Interviewer: The target is a bacteriocin from Clostridium, possibly a single domain of it.

Target sequence: MLVKFKNIGHSKKNFEKEIEEINYEKMLSCVTPYCCSSASSICFSFTNKEKTKGNVNANFHTIGYFEIVC

Starting minibinder: SNALLSEADLLFKDEPPSPAVLAAVAKVMERAQRGDSRGLRRMMQEAADEMSPRDRRTYLKALRFQARQRREMTSSPRTRRFLDALLRLVDEIQ

Folding the sequences together gives this model.
Amino acid sequence: MLVKFKNIGHSKKNFEKEIEEINYEKMLSCVTPYCCSSASSICFSFTNKEKTKGNVNANFHTIGYFEIVC
Amino acid sequence: SNALLSEADLLFKDEPPSPAVLAAVAKVMERAQRGDSRGLRRMMQEAADEMSPRDRRTYLKALRFQARQRREMTSSPRTRRFLDALLRLVDEIQ
Repeated sequence: MLVKFKNIGHSKKNFEKEIEEINYEKMLSCVTPYCCSSASSICFSFTNKEKTKGNVNANFHTIGYFEIVC
Repeated sequence: SNALLSEADLLFKDEPPSPAVLAAVAKVMERAQRGDSRGLRRMMQEAADEMSPRDRRTYLKALRFQARQRREMTSSPRTRRFLDALLRLVDEIQ
């Protein structure tokens, strides 16, 4: 599966990652290089019913976006 | 058009977690990686007892939200069991 990340972190990085399985640990490893916040403060929230798009949050503030390309 | 607002944005718009609440939430959520529920109720109750009613409400809301979001994305049965225990405790803590 391809995951597109947009506006990640302070630097507003846009990038894509190919990952075998969508899970918290894999998603976290993709974004932590670009985040100043501790890993434990980061979560992912889906924004659509299909669970293909969402927000990356740090301490409940949006710090970027993601899309899962199926 | 506007970026879609996440559930977190809406839930905490008027009542953002204080730094103390954020630290307490992080302390609980760090255990999820290990699946370590030992003493979890005591830790949560002790933290909640030191909080104002407003901070306690925010603490429990933040924990519920993070636990649900991570449970939806985890493939680890150990982590899922921890998060289920956490969600039960959130409903029980006064």

Designer: The structures and the changes in binding all come from a computational model that scores predicted interfaces, not from measurements.

Interviewer: What does A8->F/L22->F/A62->D do to the binder?

Designer: It is predicted to diminish binding, so the starting design remains the current lead. Binder A8 in a loop, L22 in helix 1 and A62 in helix 3 all lie against target F60. The mutant cannot be placed reliably, so I can only infer that the added rings crowd F60 or that aspartate suits its nonpolar surface poorly.

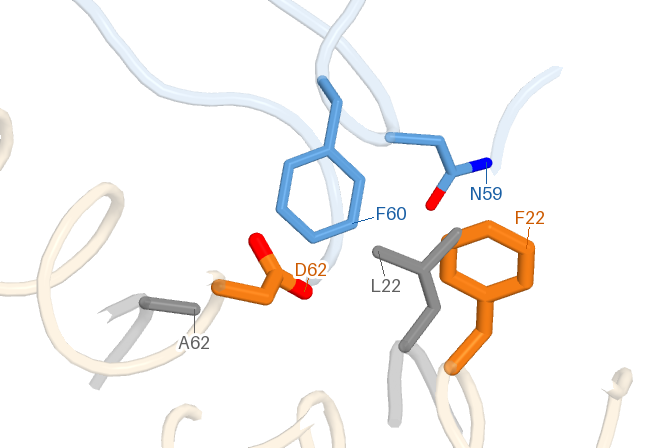
L22->F and A62->D near target N59 and F60, with old side chains gray, new ones orange and target residues blue. The close-ups each come from a single predicted structure, whose polar contacts are dashed; the text goes by what most predictions agree on, which may be fewer bonds.

Interviewer: And L4->Y/L22->Y?

Designer: That mutant is inferior by the score. Binder loop residue L4 grazes target N55, while L22 rests on target N59 and F60. The tyrosines' contacts are uncertain, but an aromatic ring may be too bulky at position 22.

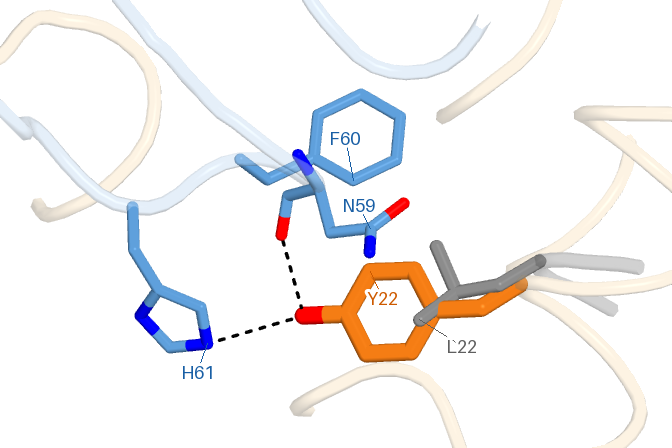
L22->Y beside target N59, F60 and H61.

Interviewer: How about P17->E/A26->S/A62->I?

Designer: The combination is predicted to be damaging. Binder P17, in a loop, and A62 both meet target F60, and A26 in helix 1 skims target S40. No dependable arrangement emerges, though charge or extra bulk beside F60 could be responsible.

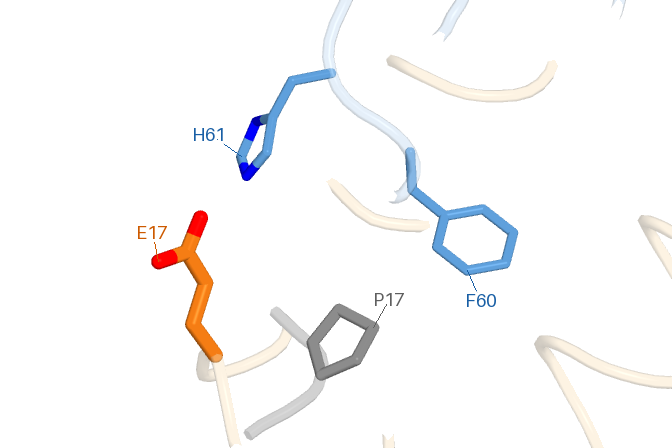
P17->E overlaid on the earlier design's pose, with target F60 and H61.

Interviewer: What happens with Q66->N/Q69->L/R70->Y in helix 3?

Designer: These mutations are predicted to diminish binding. Binder Q66 contacts target F60, Q69 contacts target S45, and R70 lies along target Y24 and hydrogen-bonds to it. The new contacts are unresolved, but this face may need the reach of long polar side chains.

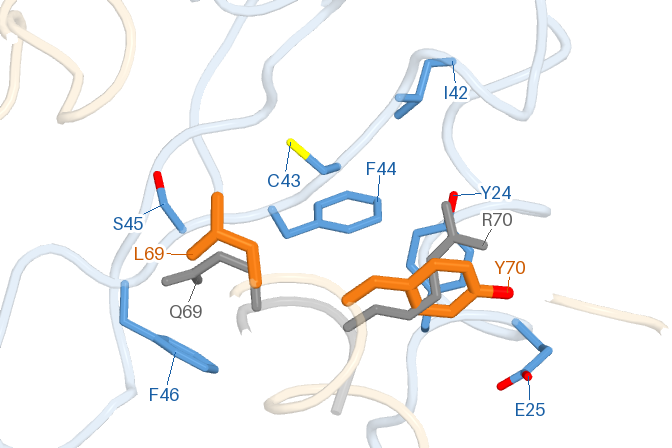
Q69->L and R70->Y with target Y24, E25 and the strand from I42 to F46.

Interviewer: What about F12->L/M73->G?

Designer: By the score it is inferior. Binder loop residue F12 touches target F60. M73 in helix 3 nestles among target N23, Y24, M27, F44 and F46, with a backbone hydrogen bond to Y24. The mutant's placement is unclear, but both mutations remove nonpolar surface, and glycine may also loosen the helix.

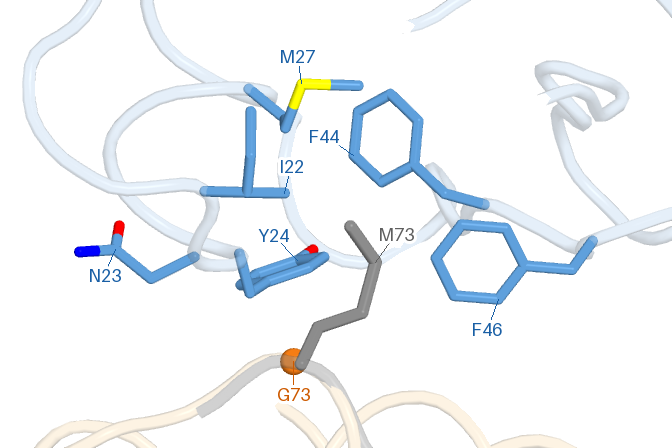
M73->G overlaid on the earlier design's pose, near target Y24, M27, F44 and F46.

Interviewer: And V25->L in helix 1?

Designer: It is predicted to boost binding, and this mutant becomes the current lead. Binder V25 has no consistent contact, whereas leucine, one carbon longer, reaches target F60 and probably buries more of its ring. Elsewhere, hydrogen bonds appear from binder D9 to target N55, R70 to the target S40 backbone, and T74 to target E25. Binder E72 loses its packing against target F46 and K51.

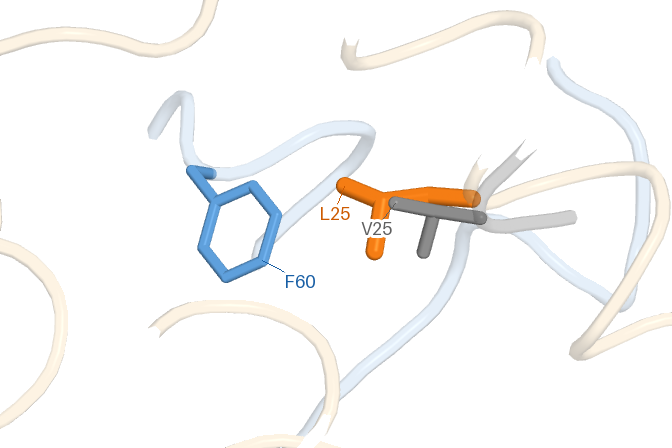
V25->L beside target F60.

Interviewer: How does L4->Y/S6->Y/R70->W fare?

Designer: It is inferior to the current lead by the score. Binder L4 brushes target T47 and N55, and its loop neighbor S6 sits against target S45 and N55. Where the three rings settle is unknown, but tryptophan probably cannot reproduce R70's hydrogen bonds to target Y24 and S40.

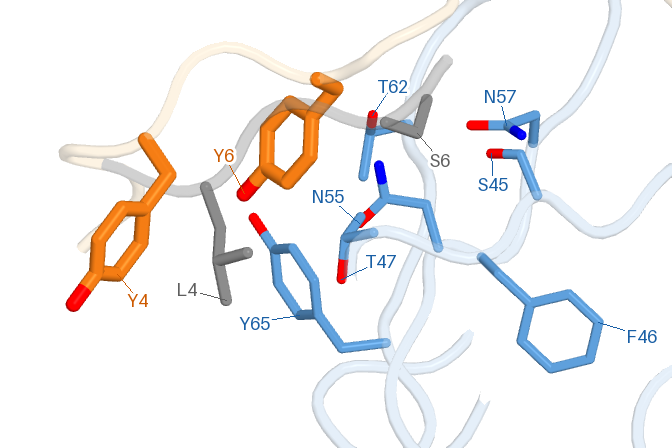
S6->Y and L4->Y near target S45, T47, N55 and Y65.

Interviewer: What does L22->P do?

Designer: It is predicted to be severely damaging. The leucine lies against target N59 and F60, and with proline the model finds no convincing complex. Proline has less reach and lacks a backbone amide hydrogen, so it may also distort helix 1.

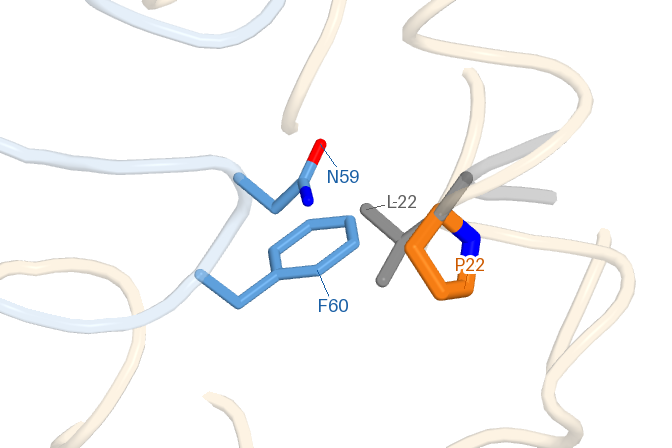
L22->P next to target N59 and F60.

Interviewer: And the loop mutations L5->F/E7->I/P17->L?

Designer: Together they are predicted to diminish binding sharply. Binder L5 only skims target T47 and N55, E7 grazes target S45 and F46, and P17 leans on target F60. Losing proline's rigidity might unsettle the loop, but without a trustworthy pose the cause stays open.

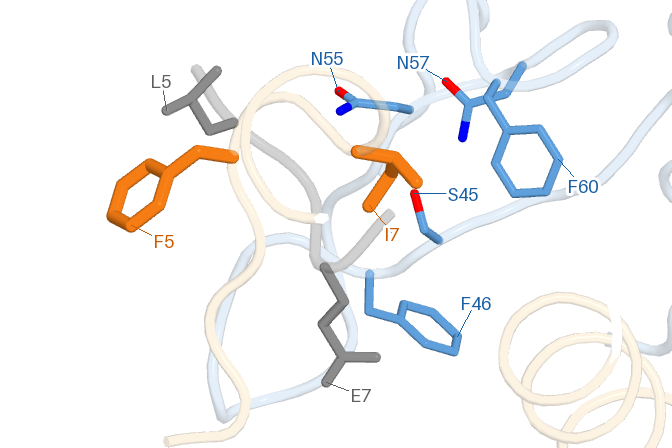
L5->F and E7->I with target S45, F46, N55, N57 and F60.

Interviewer: How about M73->V?

Designer: That mutant is far inferior by the score. In the current lead, methionine reaches target N23, Y24 and F44. Valine's contacts cannot be assigned, but it is shorter and branches at the beta carbon, next to the backbone, which likely suits both this site and the helix poorly.

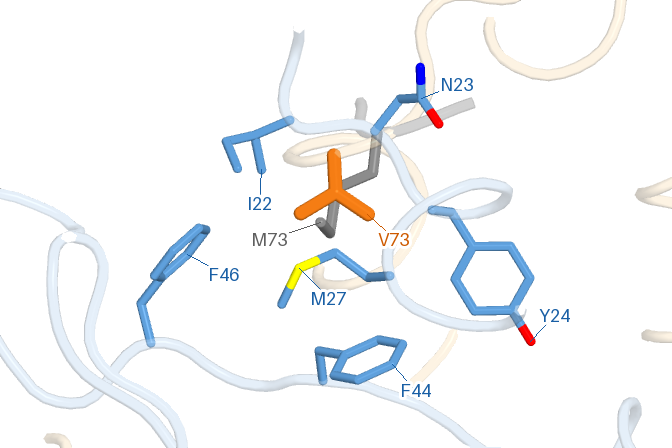
M73->V among target N23, Y24, M27, F44 and F46.

Interviewer: What comes of R70->L/M73->R?

Designer: The pair is predicted to be very damaging. Leucine cannot make R70's side-chain hydrogen bonds to target Y24 and S40, and arginine at 73 would bring charge to where methionine meets target Y24 and F44. Either could matter, though the mutant's geometry is uncertain.

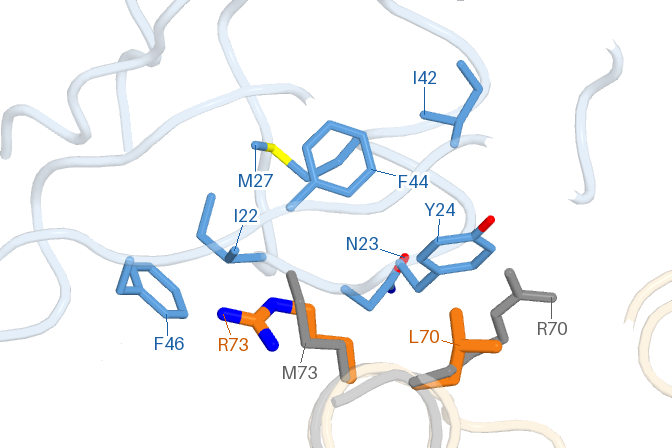
M73->R and R70->L overlaid on the earlier design's pose, near target Y24, I42, F44 and F46.

Interviewer: And A8->S/E72->D?

Designer: It comes out inferior by the score. Binder A8 lightly touches target S45, N57 and F60, while E72 in helix 3 forms a salt bridge with target K51. Aspartate might fall short of that lysine, but with no reliable structure I cannot blame either mutation.

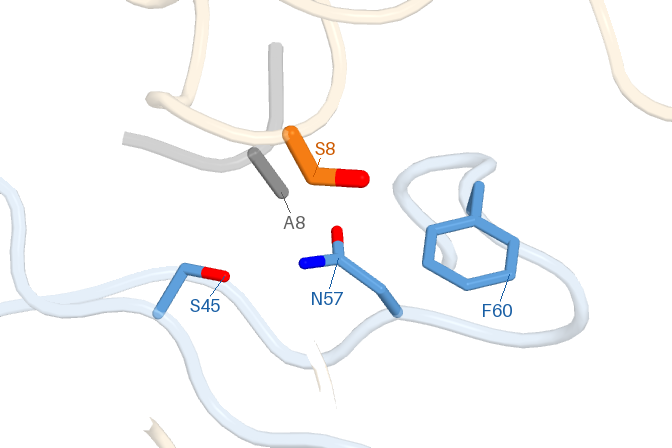
A8->S near target S45, N57 and F60.

Interviewer: What about S6->E/L10->P/K61->R?

Designer: This is predicted to diminish binding greatly. Binder S6 contacts target S45 and N55, whereas L10 in the loop and K61 in helix 3 have no lasting partner. Proline might reshape the loop, but the old contacts explain little and the new ones are undetermined.

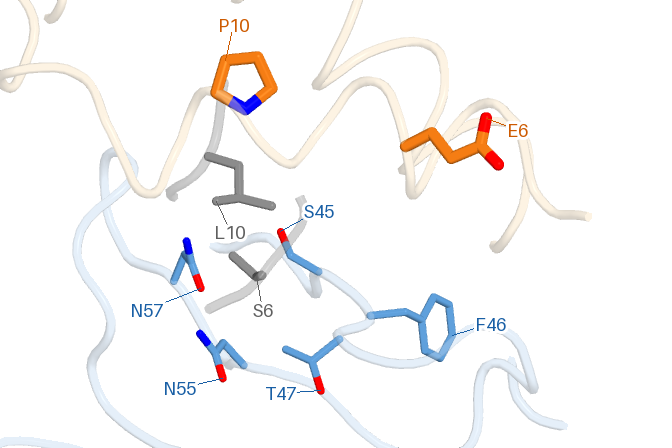
S6->E and L10->P overlaid on the earlier design's pose, with target S45, T47, N55 and N57.

Interviewer: How does Q66->N/Q69->E/M73->I compare?

Designer: By the score it is far inferior. Binder Q66 meets target F60, Q69 grazes target F44, and M73 fits against target N23, Y24 and F44. The mutant has no clear docking position. Isoleucine is beta-branched like valine and may share its difficulty, though shortening 66 or charging 69 could contribute.

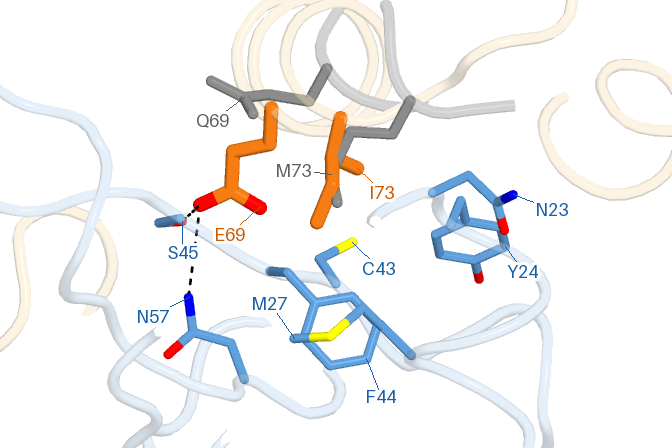
M73->I and Q69->E near target Y24, M27, F44 and S45.

Interviewer: What does L4->S/Q33->Y/M73->L do?

Designer: It is predicted to be damaging. Binder L4 brushes target T47 and N55, Q33 in helix 1 has no regular partner, and M73 sits against target N23, Y24 and F44. The new contacts are too uncertain to show which mutation is responsible.

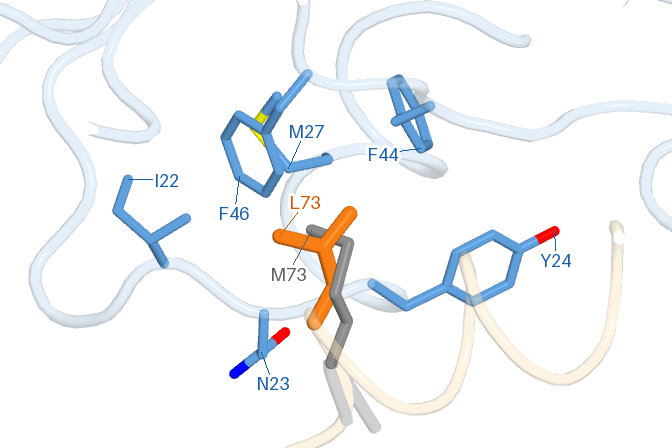
M73->L beside target N23, Y24, M27, F44 and F46.

Interviewer: And L11->P/Q33->M?

Designer: The pair is predicted to be highly advantageous and is carried into the current lead. Neither original residue engages the target consistently. Now binder P11, in the loop, rests on target F60, and M33 in helix 1 covers target A39 and S40. Both add nonpolar contact, and proline may steady the loop, so neither gets sole credit.

The binder also shifts, bringing its L5, A8 and L10 against target Y65, N55 and N57, respectively. Target N55 loses its packing with binder S6 and its hydrogen bond to D9, and binder L22 leaves target F60.

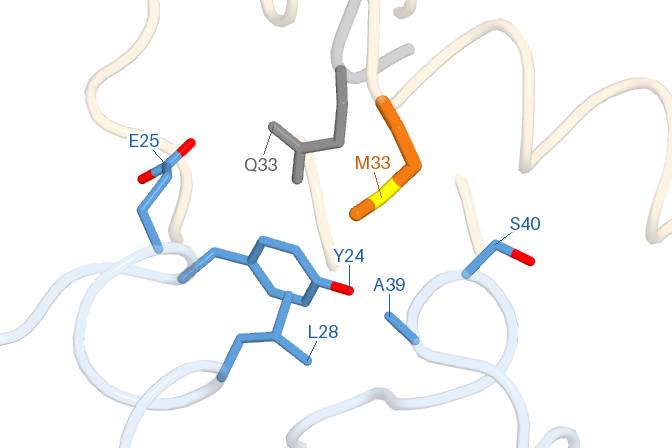
Q33->M near target L28, A39 and S40.

Interviewer: How about A8->K/E72->D?

Designer: It is predicted to be tolerated, with essentially no change, and the current lead stays as it is. Lysine gives up binder A8's contact with target N55, and aspartate loses the salt bridge to target K51. Binder Q69's hydrogen bond to target S45 also goes, while binder E7 and L10 gain contacts with target T62 and H61. Those may compensate, or the salt bridge may matter little here.

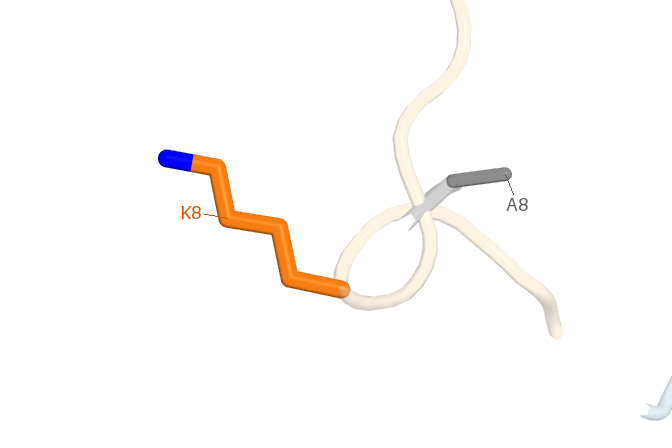
A8->K with the old binder overlaid on the new pose, and no target residue near enough to draw.

Interviewer: What happens with S6->A/L60->K/M73->L?

Designer: This mutant is superior by the score and becomes the current lead. Binder L73 keeps methionine's contacts with target Y24, F44 and F46, along with the backbone hydrogen bond, and adds target N23. Leucine branches farther from the backbone than valine or isoleucine, which may let it fit. It also appears in the inferior L4->S/Q33->Y/M73->L mutant, so its own contribution is uncertain.

Binder A6 grazes target T47 and N55 as serine does, plus Y65, and binder position 60 in helix 3 has no stable contact either way. Elsewhere, binder L4 meets target K53, and binder S75 trades a hydrogen bond with target E21 for one with E25.

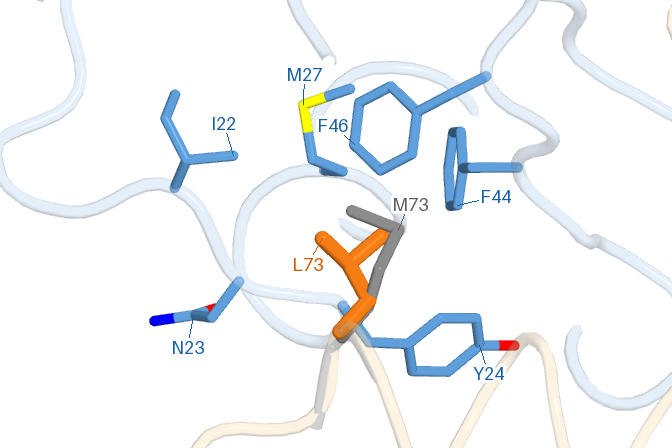
M73->L among target N23, Y24, F44 and F46.

Interviewer: Which design is best overall?

Designer: That one, which is far superior to the start by the score. It carries S6->A/L11->P/V25->L/Q33->M/L60->K/M73->L.

Final sequence: SNALLAEADLPFKDEPPSPAVLAALAKVMERAMRGDSRGLRRMMQEAADEMSPRDRRTYKKALRFQARQRRELTSSPRTRRFLDALLRLVDEIQ

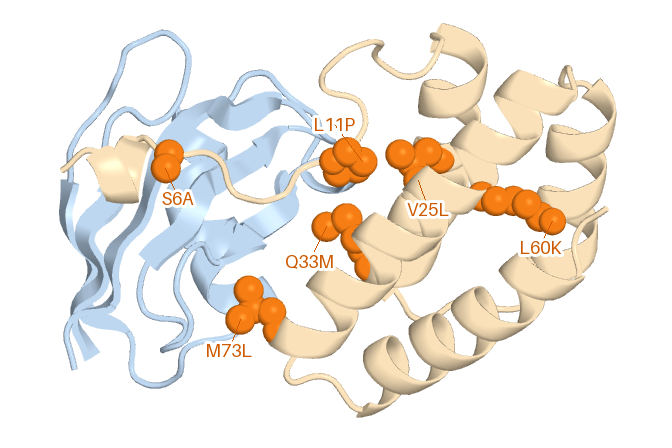
The whole final complex, with the target pale blue, the binder pale orange and side chains that differ from the start as orange spheres.

Interviewer: What does this target want from a binder?

Designer: The predictions favor surrounding target F60 with mostly nonpolar side chains: binder P11, F12, P17, L25, A62 and F65, joined by Q66. V25->L is the only gain traced to a single mutation. They also favor leucine or methionine at binder 73 against target Y24, F44 and F46, and probably methionine at 33 over target A39 and S40. Long polar side chains on helix 3 supply hydrogen bonds, from Q66 to target N59, Q69 to target S45, and R70 to target Y24 and the backbone of S40 and I42. The salt bridge to target K51 looks dispensable.

The clearest things to avoid in the binder are proline at 22 and valine at 73. Less certainly, because they come only in combinations, the predictions disfavor aromatic rings at 22, charge or extra bulk at 17 and 62, replacing R70, and glycine, arginine or isoleucine at 73.